Side-chain swaps in a minibinder against a CpXC domain-containing protein

The starting design is a helical minibinder of 63 residues that sits across strands and loops of its target, a CpXC domain-containing protein from Bacteroidia. All the structures and binding effects here are computed predictions, and none has been measured.

Target sequence: MYSNFICPKCRNALNVDRHVVFIVEKAEGTRGLLLMSAELGDYSIRNNPQIEIEEGERLEFYCPLCQTRLNVHYHPNLVRVLMVDEQDVESQVLFSRIVGQKSTYLIRDGKVEPFGFESSAYLDALM

Starting binder: NKPLEEMTAEELFDQARKYGARAGMGEVAEEVVERYANDPTPATKRLLIGVIRFLQSEWAKMQ

This is the structural model for those sequences.
Amino acid sequence: MYSNFICPKCRNALNVDRHVVFIVEKAEGTRGLLLMSAELGDYSIRNNPQIEIEEGERLEFYCPLCQTRLNVHYHPNLVRVLMVDEQDVESQVLFSRIVGQKSTYLIRDGKVEPFGFESSAYLDALM
Amino acid sequence: NKPLEEMTAEELFDQARKYGARAGMGEVAEEVVERYANDPTPATKRLLIGVIRFLQSEWAKMQ
């Protein structure tokens, strides 16, 4: 079961079947498209073959529709999107923009639900 | 130049595939095409159009 993921600015859906699509940018300015799994705690990605994504690399994430930057300014390594479940309940989803870092956070009603093996990395900053 | 919002599904598919290939992002562009083809709603159309605009912009930088 997969929830709808939406841009916090333009509020358009970003889902492509079981993935969420982003524009990503490497530090040197190379841009591409990235598909991330829509399942919280699943860190599978697919990208175009021309963009090389390396473990430990910090990517910029942008909405593919309005191109707003999705990085959270007050925390250097987190990306924020919104999620709407089948009951129309809206939550925030934060995840690490560092490739290979397995930390995802679902925030709803002021409560934080961590996912991923490395979720301790940012938990204190969100509590 | 016809606005993307006024294009038919077939015209949008042609645009996405053309610019996906030109920008070197054809694999992901095709996933977005298939999403709209299989579930043609305003939301999936808007996503496809957004991706096409991004691809067009990236190709323009290569010129």

In the loop after binder helix 1, G24 makes a backbone hydrogen bond to target N48, and M25 rests on target G32, L33 and N48. On helix 2, V28 meets target L33, L35 and N47, and R35 lies against target V16. Binder E31 forms a salt bridge with target R46 but is also near the like-charged target D17.

On helix 3, the binder's own R46 hydrogen-bonds to target N12, L47 nestles among target L14, V21, P64 and L65, and F54 covers target I23, R31, G32 and L33. Binder E58 and K61 lie by target R31. Each round modifies the best design so far, which I call the template, and is judged against it.

Round 1. Following G24Q/E58D, predicted affinity falls sharply relative to the starting design. Binder position 24 loses its backbone hydrogen bond to target N48, and the glutamine only grazes target P49 and Q50. The shorter D58 hardly reaches target R31, the binder shifts, and its L47 leaves target L65. Glycine may allow a loop shape that glutamine disfavors, but either swap could be responsible. Neither is kept.

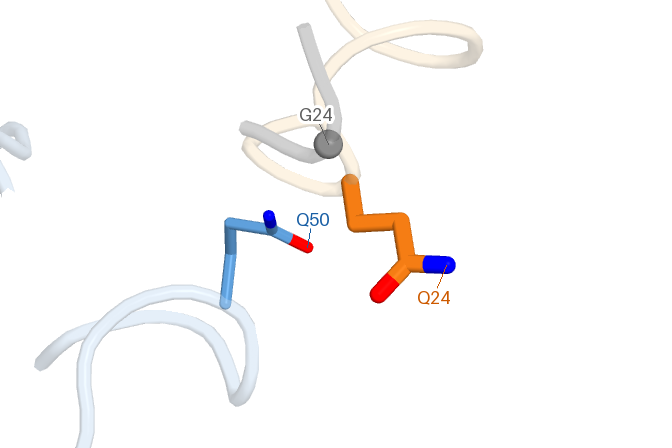
G24Q near target Q50, with the old side chain in gray, the new one in orange and the target in blue. These views use one predicted model apiece and draw its polar contacts as dashes; only those that persist from model to model count as bonds in the text.

Round 2. After F54V, modelled affinity is much lower. Valine still reaches target I23 and L33 but gives up R31 and G32. The pose moves, loosening the packing of binder M25, V28 and E31. A broad aromatic ring probably covers this stretch of strand in a way that a small branched side chain cannot, so F54 stays.

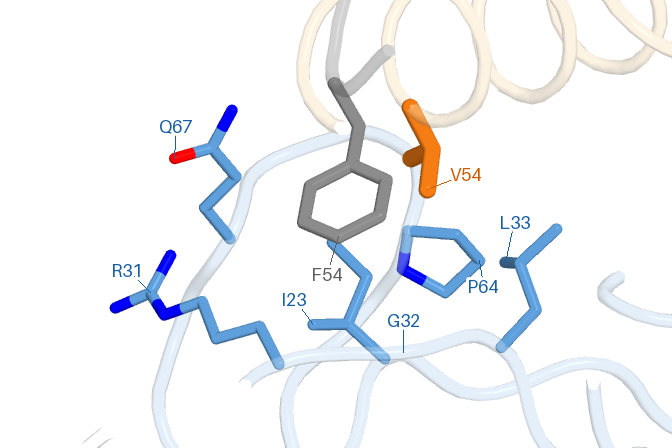
F54V with target I23, R31, G32, L33, P64 and Q67.

Round 3. All told, the A23L variant is predicted to bind the target more strongly. Neither alanine nor leucine makes a lasting target contact from this helix 1 position, so the contacts don't explain the gain. Leucine might help organize the adjoining binder loop. A23L goes into the template.

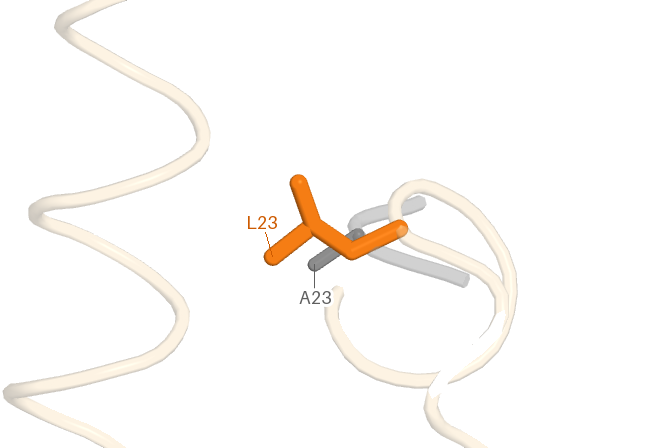
A23L, with no target residue near enough to draw.

Round 4. V28F makes computed binding much weaker. The ring retains valine's contacts with target L33, L35 and N47 and adds target R46 and N48, but binder E31 stops packing against target L35 and R46. In this template, the extra bulk seems to come at the expense of its helix 2 neighbor. The swap is dropped.

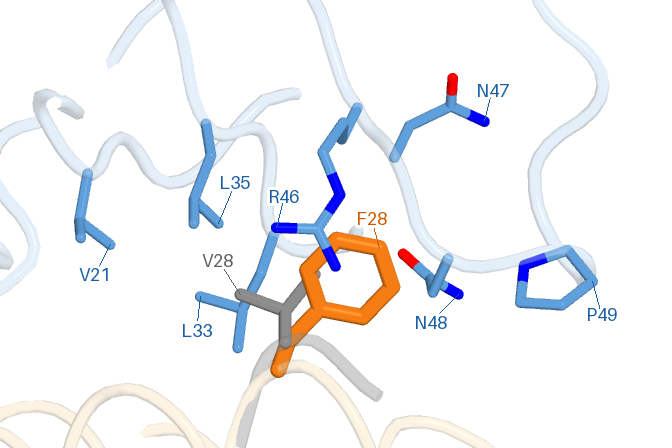
V28F among target V21, L33, L35, R46, N47, N48 and P49.

Round 5. Following G50T, expected affinity drops steeply from that of the template. Glycine on helix 3 only brushes target P64 and L65, whereas threonine presses against them. Some contacts form elsewhere, but binder M25 leaves target G32, and V28 leaves target L33 and N47. My inference is that having no side chain here lets the helix lie close to the target loop. G50 stays.

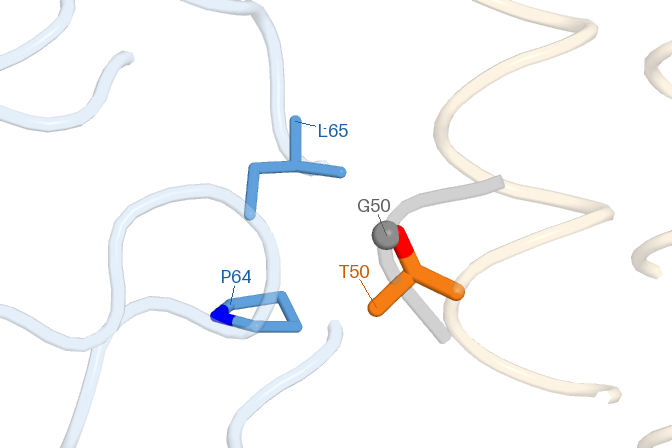
G50T facing target P64 and L65.

Round 6. After T44A/R46L, predicted affinity is higher. On helix 3, position 44 has no steady target contact before or after, while binder position 46 trades its hydrogen bond to target N12 for a light touch on N12 and L65. Farther away, binder M25 picks up target Q50, and E27 and V28 gain backbone hydrogen bonds to target N48. That closer fit may explain the gain, though neither swap can be credited alone. Both are carried forward.

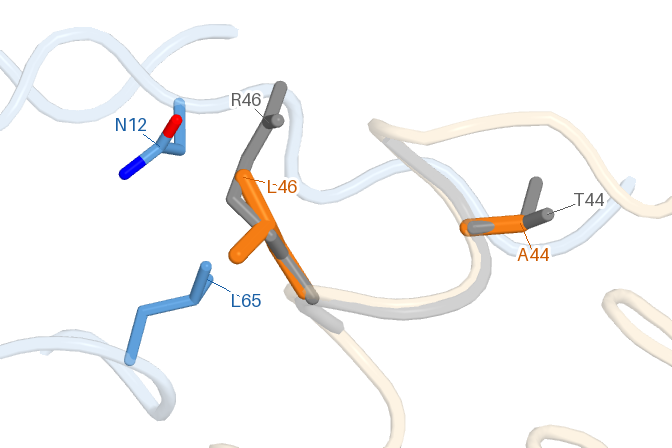
R46L and T44A, with target N12 and L65.

Round 7. Overall, the R35I/L46R variant is modelled to bind far more weakly. I35 keeps target V16 and adds D17, but offers that acid no positive charge. The restored binder R46 merely skims target N12 and L65, without its old hydrogen bond. The recently gained contacts with target N48 and Q50 disappear. This round cannot apportion the loss, and the template stands.

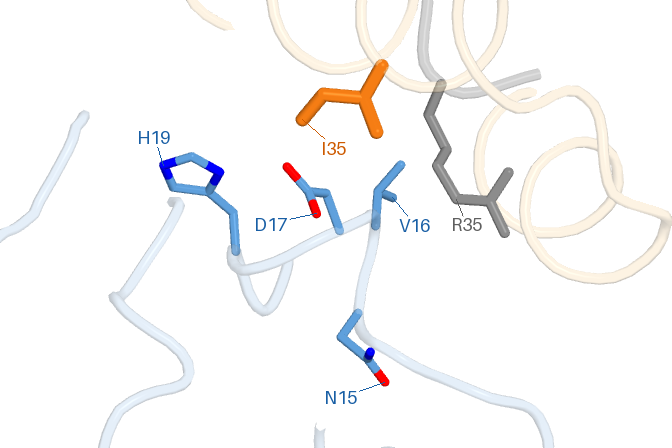
R35I beside target N15, V16, D17 and H19.

Round 8. V28F, now on the template carrying T44A/R46L, makes predicted binding much weaker. Phenylalanine adds target R46 to its neighbors, but the backbone hydrogen bonds from binder positions 27 and 28 to target N48 are lost, as is M25's contact with target Q50. Fitting the ring into this background apparently costs more than the extra packing returns, so it is not adopted.

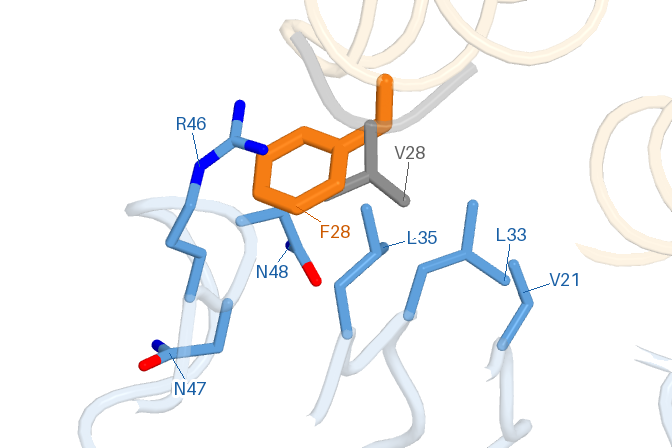
V28F with target V21, L33, L35, R46, N47 and N48.

Round 9. Following L23H/M25E, computed affinity decreases greatly against the template. Both new residues hydrogen-bond to target N48, and E25 also bonds to the backbone of target L33. However, binder E27 and V28 lose their own backbone bonds to N48. Putting a carboxylate against target G32 and L33 probably carries a cost in shed water that methionine avoids, although the histidine may contribute too. Both are discarded.

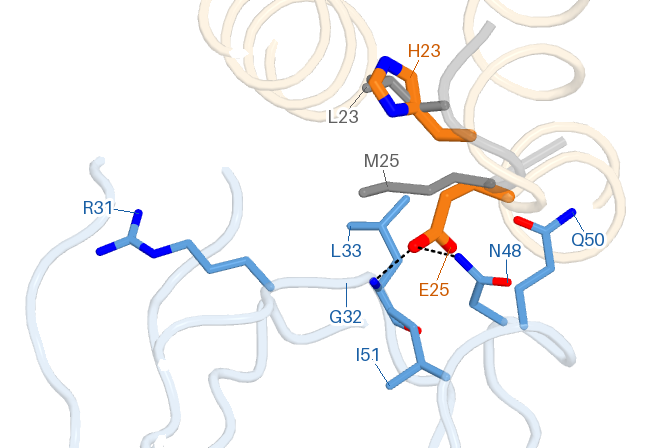
M25E and L23H with target R31, G32, L33, N48, Q50 and I51.

Round 10. After L23I/L47P, expected affinity is far lower. Binder position 23 loses its faint contact with target Q50. P47 keeps target L14 but exchanges V21, P64 and L65 for A13 and V16, and binder M25 comes away from target G32, L33 and Q50. Proline is the likelier culprit, since it can distort helix 3 and vacates a hydrophobic patch, but it is not isolated here. The template is unchanged.

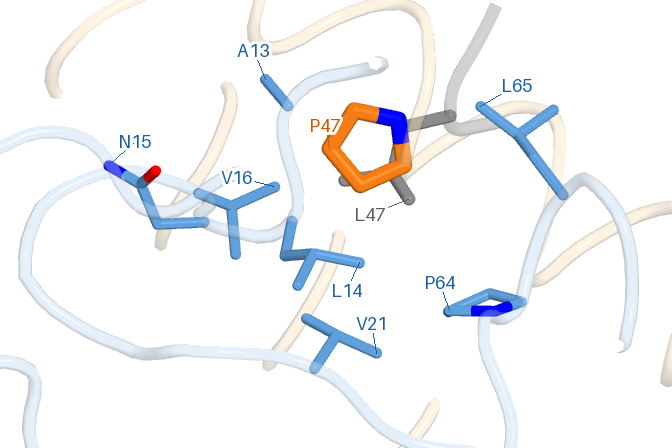
L47P among target A13, L14, N15, V16, V21, P64 and L65.

Round 11. On balance, the R35I variant is predicted to bind much more weakly. Isoleucine holds target V16 and adds H19, while binder M25 loses target L33 and Q50, and E27 loses its bond to target N48. So this swap is damaging even without L46R. A long, flexible, positive side chain probably suits the surroundings of target D17 better than a branched hydrocarbon does. R35 stays.

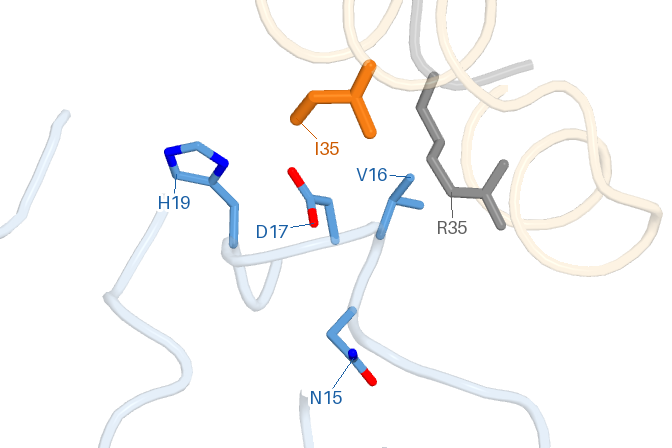
R35I alongside target N15, V16, D17 and H19.

Round 12. Y36F makes essentially no difference to modelled binding. Neither ring has a steady target contact from this helix 2 position, which is consistent with the tyrosine hydroxyl mattering little in this pose. The template keeps tyrosine.

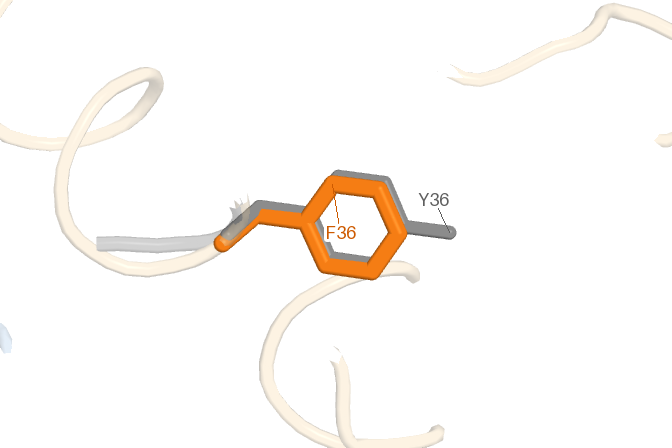
Y36F, with no target residue within drawing distance.

Round 13. Following P42L, predicted affinity decreases relative to the template. Neither residue engages the target directly. Next door, binder A43 gains a backbone hydrogen bond to target N12, but M25, E27 and V28 lose contacts with target Q50, N48 and N47, respectively. Proline often suits the first turn of a helix, so it may help position helix 3. It is retained.

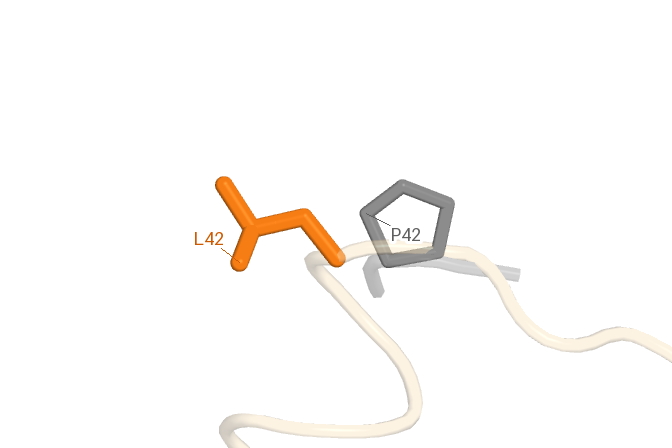
P42L, with no target residue close enough to appear.

Round 14. After E31T, computed affinity is lower. Threonine still meets target L35 and removes the like-charge pairing with target D17, but the salt bridge to target R46 becomes a plain hydrogen bond. Binder M25 and E27 also let go of target Q50 and N48. The salt bridge appears to be worth more than the repulsion costs, and E31 stays.

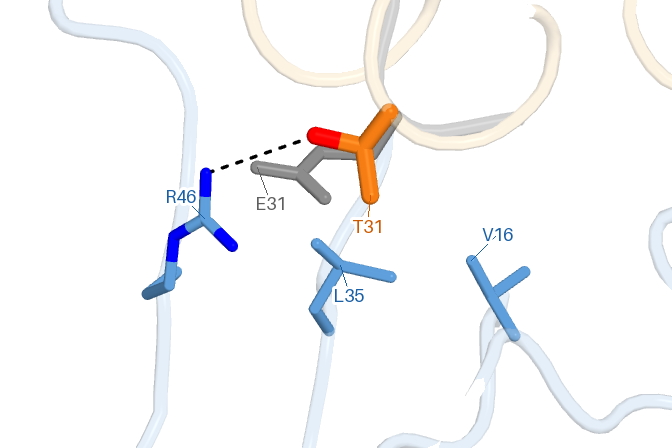
E31T with target V16, L35 and R46.

Round 15. All told, the R35K/L55P variant is expected to bind far more weakly. In the template, R35 lies on target V16 and L55 just reaches target L33. The variant cannot be placed reliably, so there are no new contacts to compare. Proline within helix 3, right beside F54, is more suspect than the conservative lysine because it interrupts helical hydrogen bonding. Neither swap is kept.

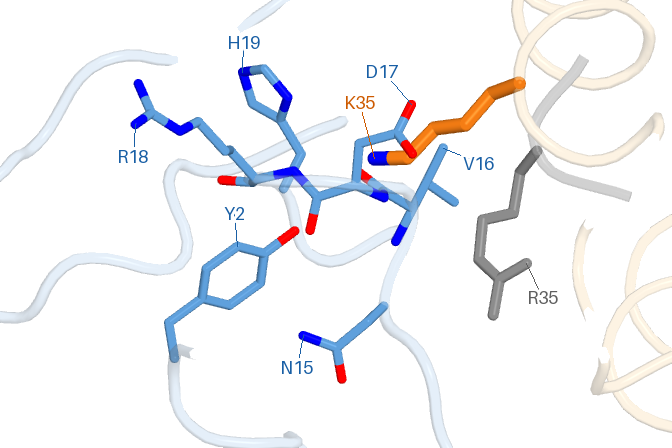
R35K, with the variant overlaid on the earlier design's pose, near target N15, V16, D17, R18 and H19.

Round 16. G50M makes predicted binding much weaker. Glycine sits just against target P64 and L65, and with methionine no dependable binding arrangement emerges. Together with G50T, this suggests there is too little room for a sizable side chain, whether polar or hydrophobic. Glycine remains.

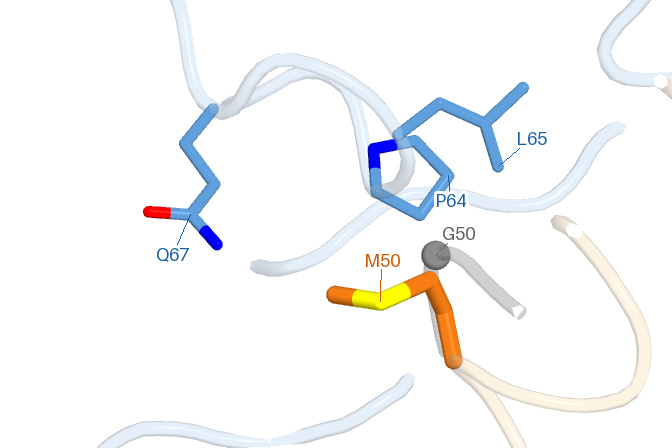
G50M next to target P64, L65 and Q67.

Round 17. Following V51F/E58Q, modelled affinity falls far below the template's. Beforehand, V51 lightly touches target L33 and P64, and E58 rests on target R31. Afterward, the binder's position is too uncertain to read. The ring may crowd helix 3 off the surface, and glutamine removes a negative charge beside the target arginine, but those effects cannot be separated. Both swaps are dropped.

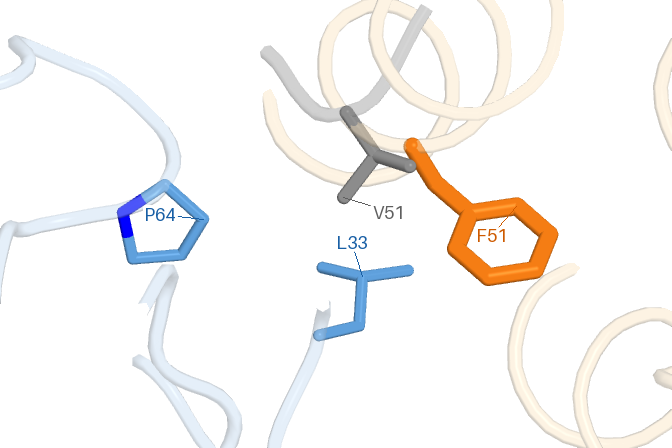
V51F with target L33 and P64.

Round 18. After V28F/Y36F, predicted affinity is higher. F28 lies against target L33, R46, N47 and N48, giving up L35 and the backbone bond to N48, while F36 now reaches target V16. Binder L23 and G24 gain backbone hydrogen bonds to target Q50, and R35 settles against target D17, although M25 leaves target G32 and L33 and E27 loses its bond to N48. On this same template, V28F alone is strongly unfavorable and Y36F alone is neutral, so the gain belongs to the combination. Removing the hydroxyl may let helix 2 sit in a way that accommodates F28. The pair enters the template.

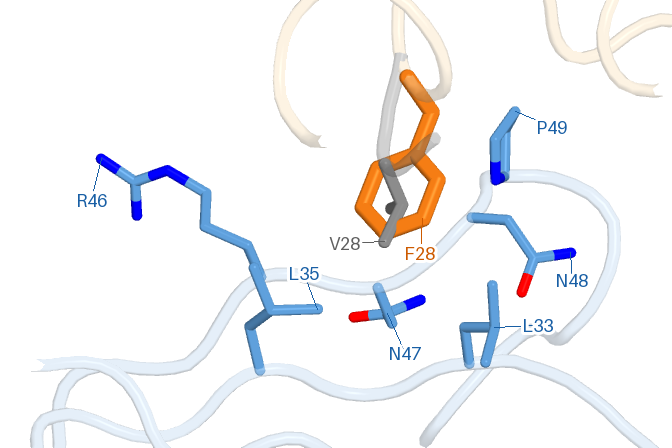
V28F, with the old binder overlaid on the new pose, among target L33, L35, R46, N47, N48 and P49.

Round 19. Overall, the R35K variant is computed to bind about as strongly as the template. Arginine lies against target D17 and H19 and forms a salt bridge with D17. Lysine keeps both neighbors and adds target L35, without the bridge. That particular bridge therefore looks dispensable, and the result points further toward L55P as the problem in round 15, albeit on a different template. R35 is retained.

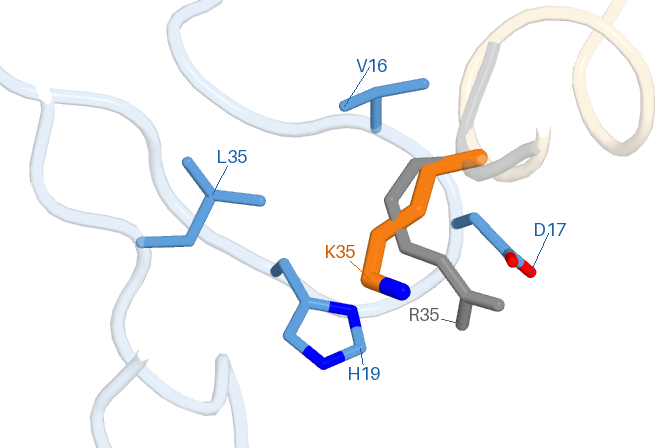
R35K with target V16, D17, H19 and L35.

The best design overall is the round 18 template, A23L/V28F/Y36F/T44A/R46L. It is predicted to bind far more strongly than the starting design, with a confidently modelled interface.

Final binder: NKPLEEMTAEELFDQARKYGARLGMGEFAEEVVERFANDPTPAAKLLLIGVIRFLQSEWAKMQ

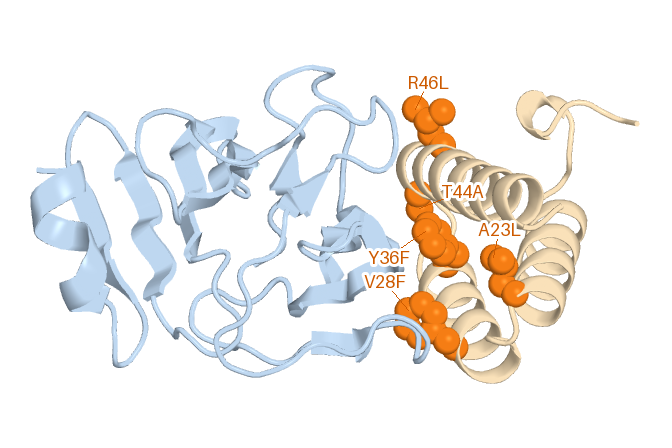
The whole final complex, with the target in pale blue, the binder in pale orange and side chains that differ from the start as orange spheres.

For this target, the predictions favor a close-fitting hydrophobic face on binder helix 3. That means leucine at 47 against target L14, V21, P64 and L65, glycine at 50, and a broad ring at 54 over target I23, R31, G32 and L33, with V51 also resting on L33. They also favor leucine at binder position 23 and the A44/L46 pair, whose benefits seem indirect. Binder residues 23 to 25 hold target N48 and Q50, and many unfavorable swaps loosen contacts with that target loop from a distance.

On helix 2, the predictions favor phenylalanine at 28 only when it is paired with phenylalanine at 36. Position 35 does best with a long, positive side chain near target D17, which binder N38 and D39 also engage in the final model. Glutamate is preferred to threonine at 31 on the template where they are compared.

The swaps to avoid are those that add bulk at binder position 50, shrink F54, put isoleucine at 35 or put leucine in place of P42. Proline at 47 or 55, an acid at 25 and a ring at 51 also look unfavorable, though each is seen only alongside another swap. Extra contact at the swapped residue often accompanies weaker predicted binding, so judge each side chain by how the whole binder sits with it in place.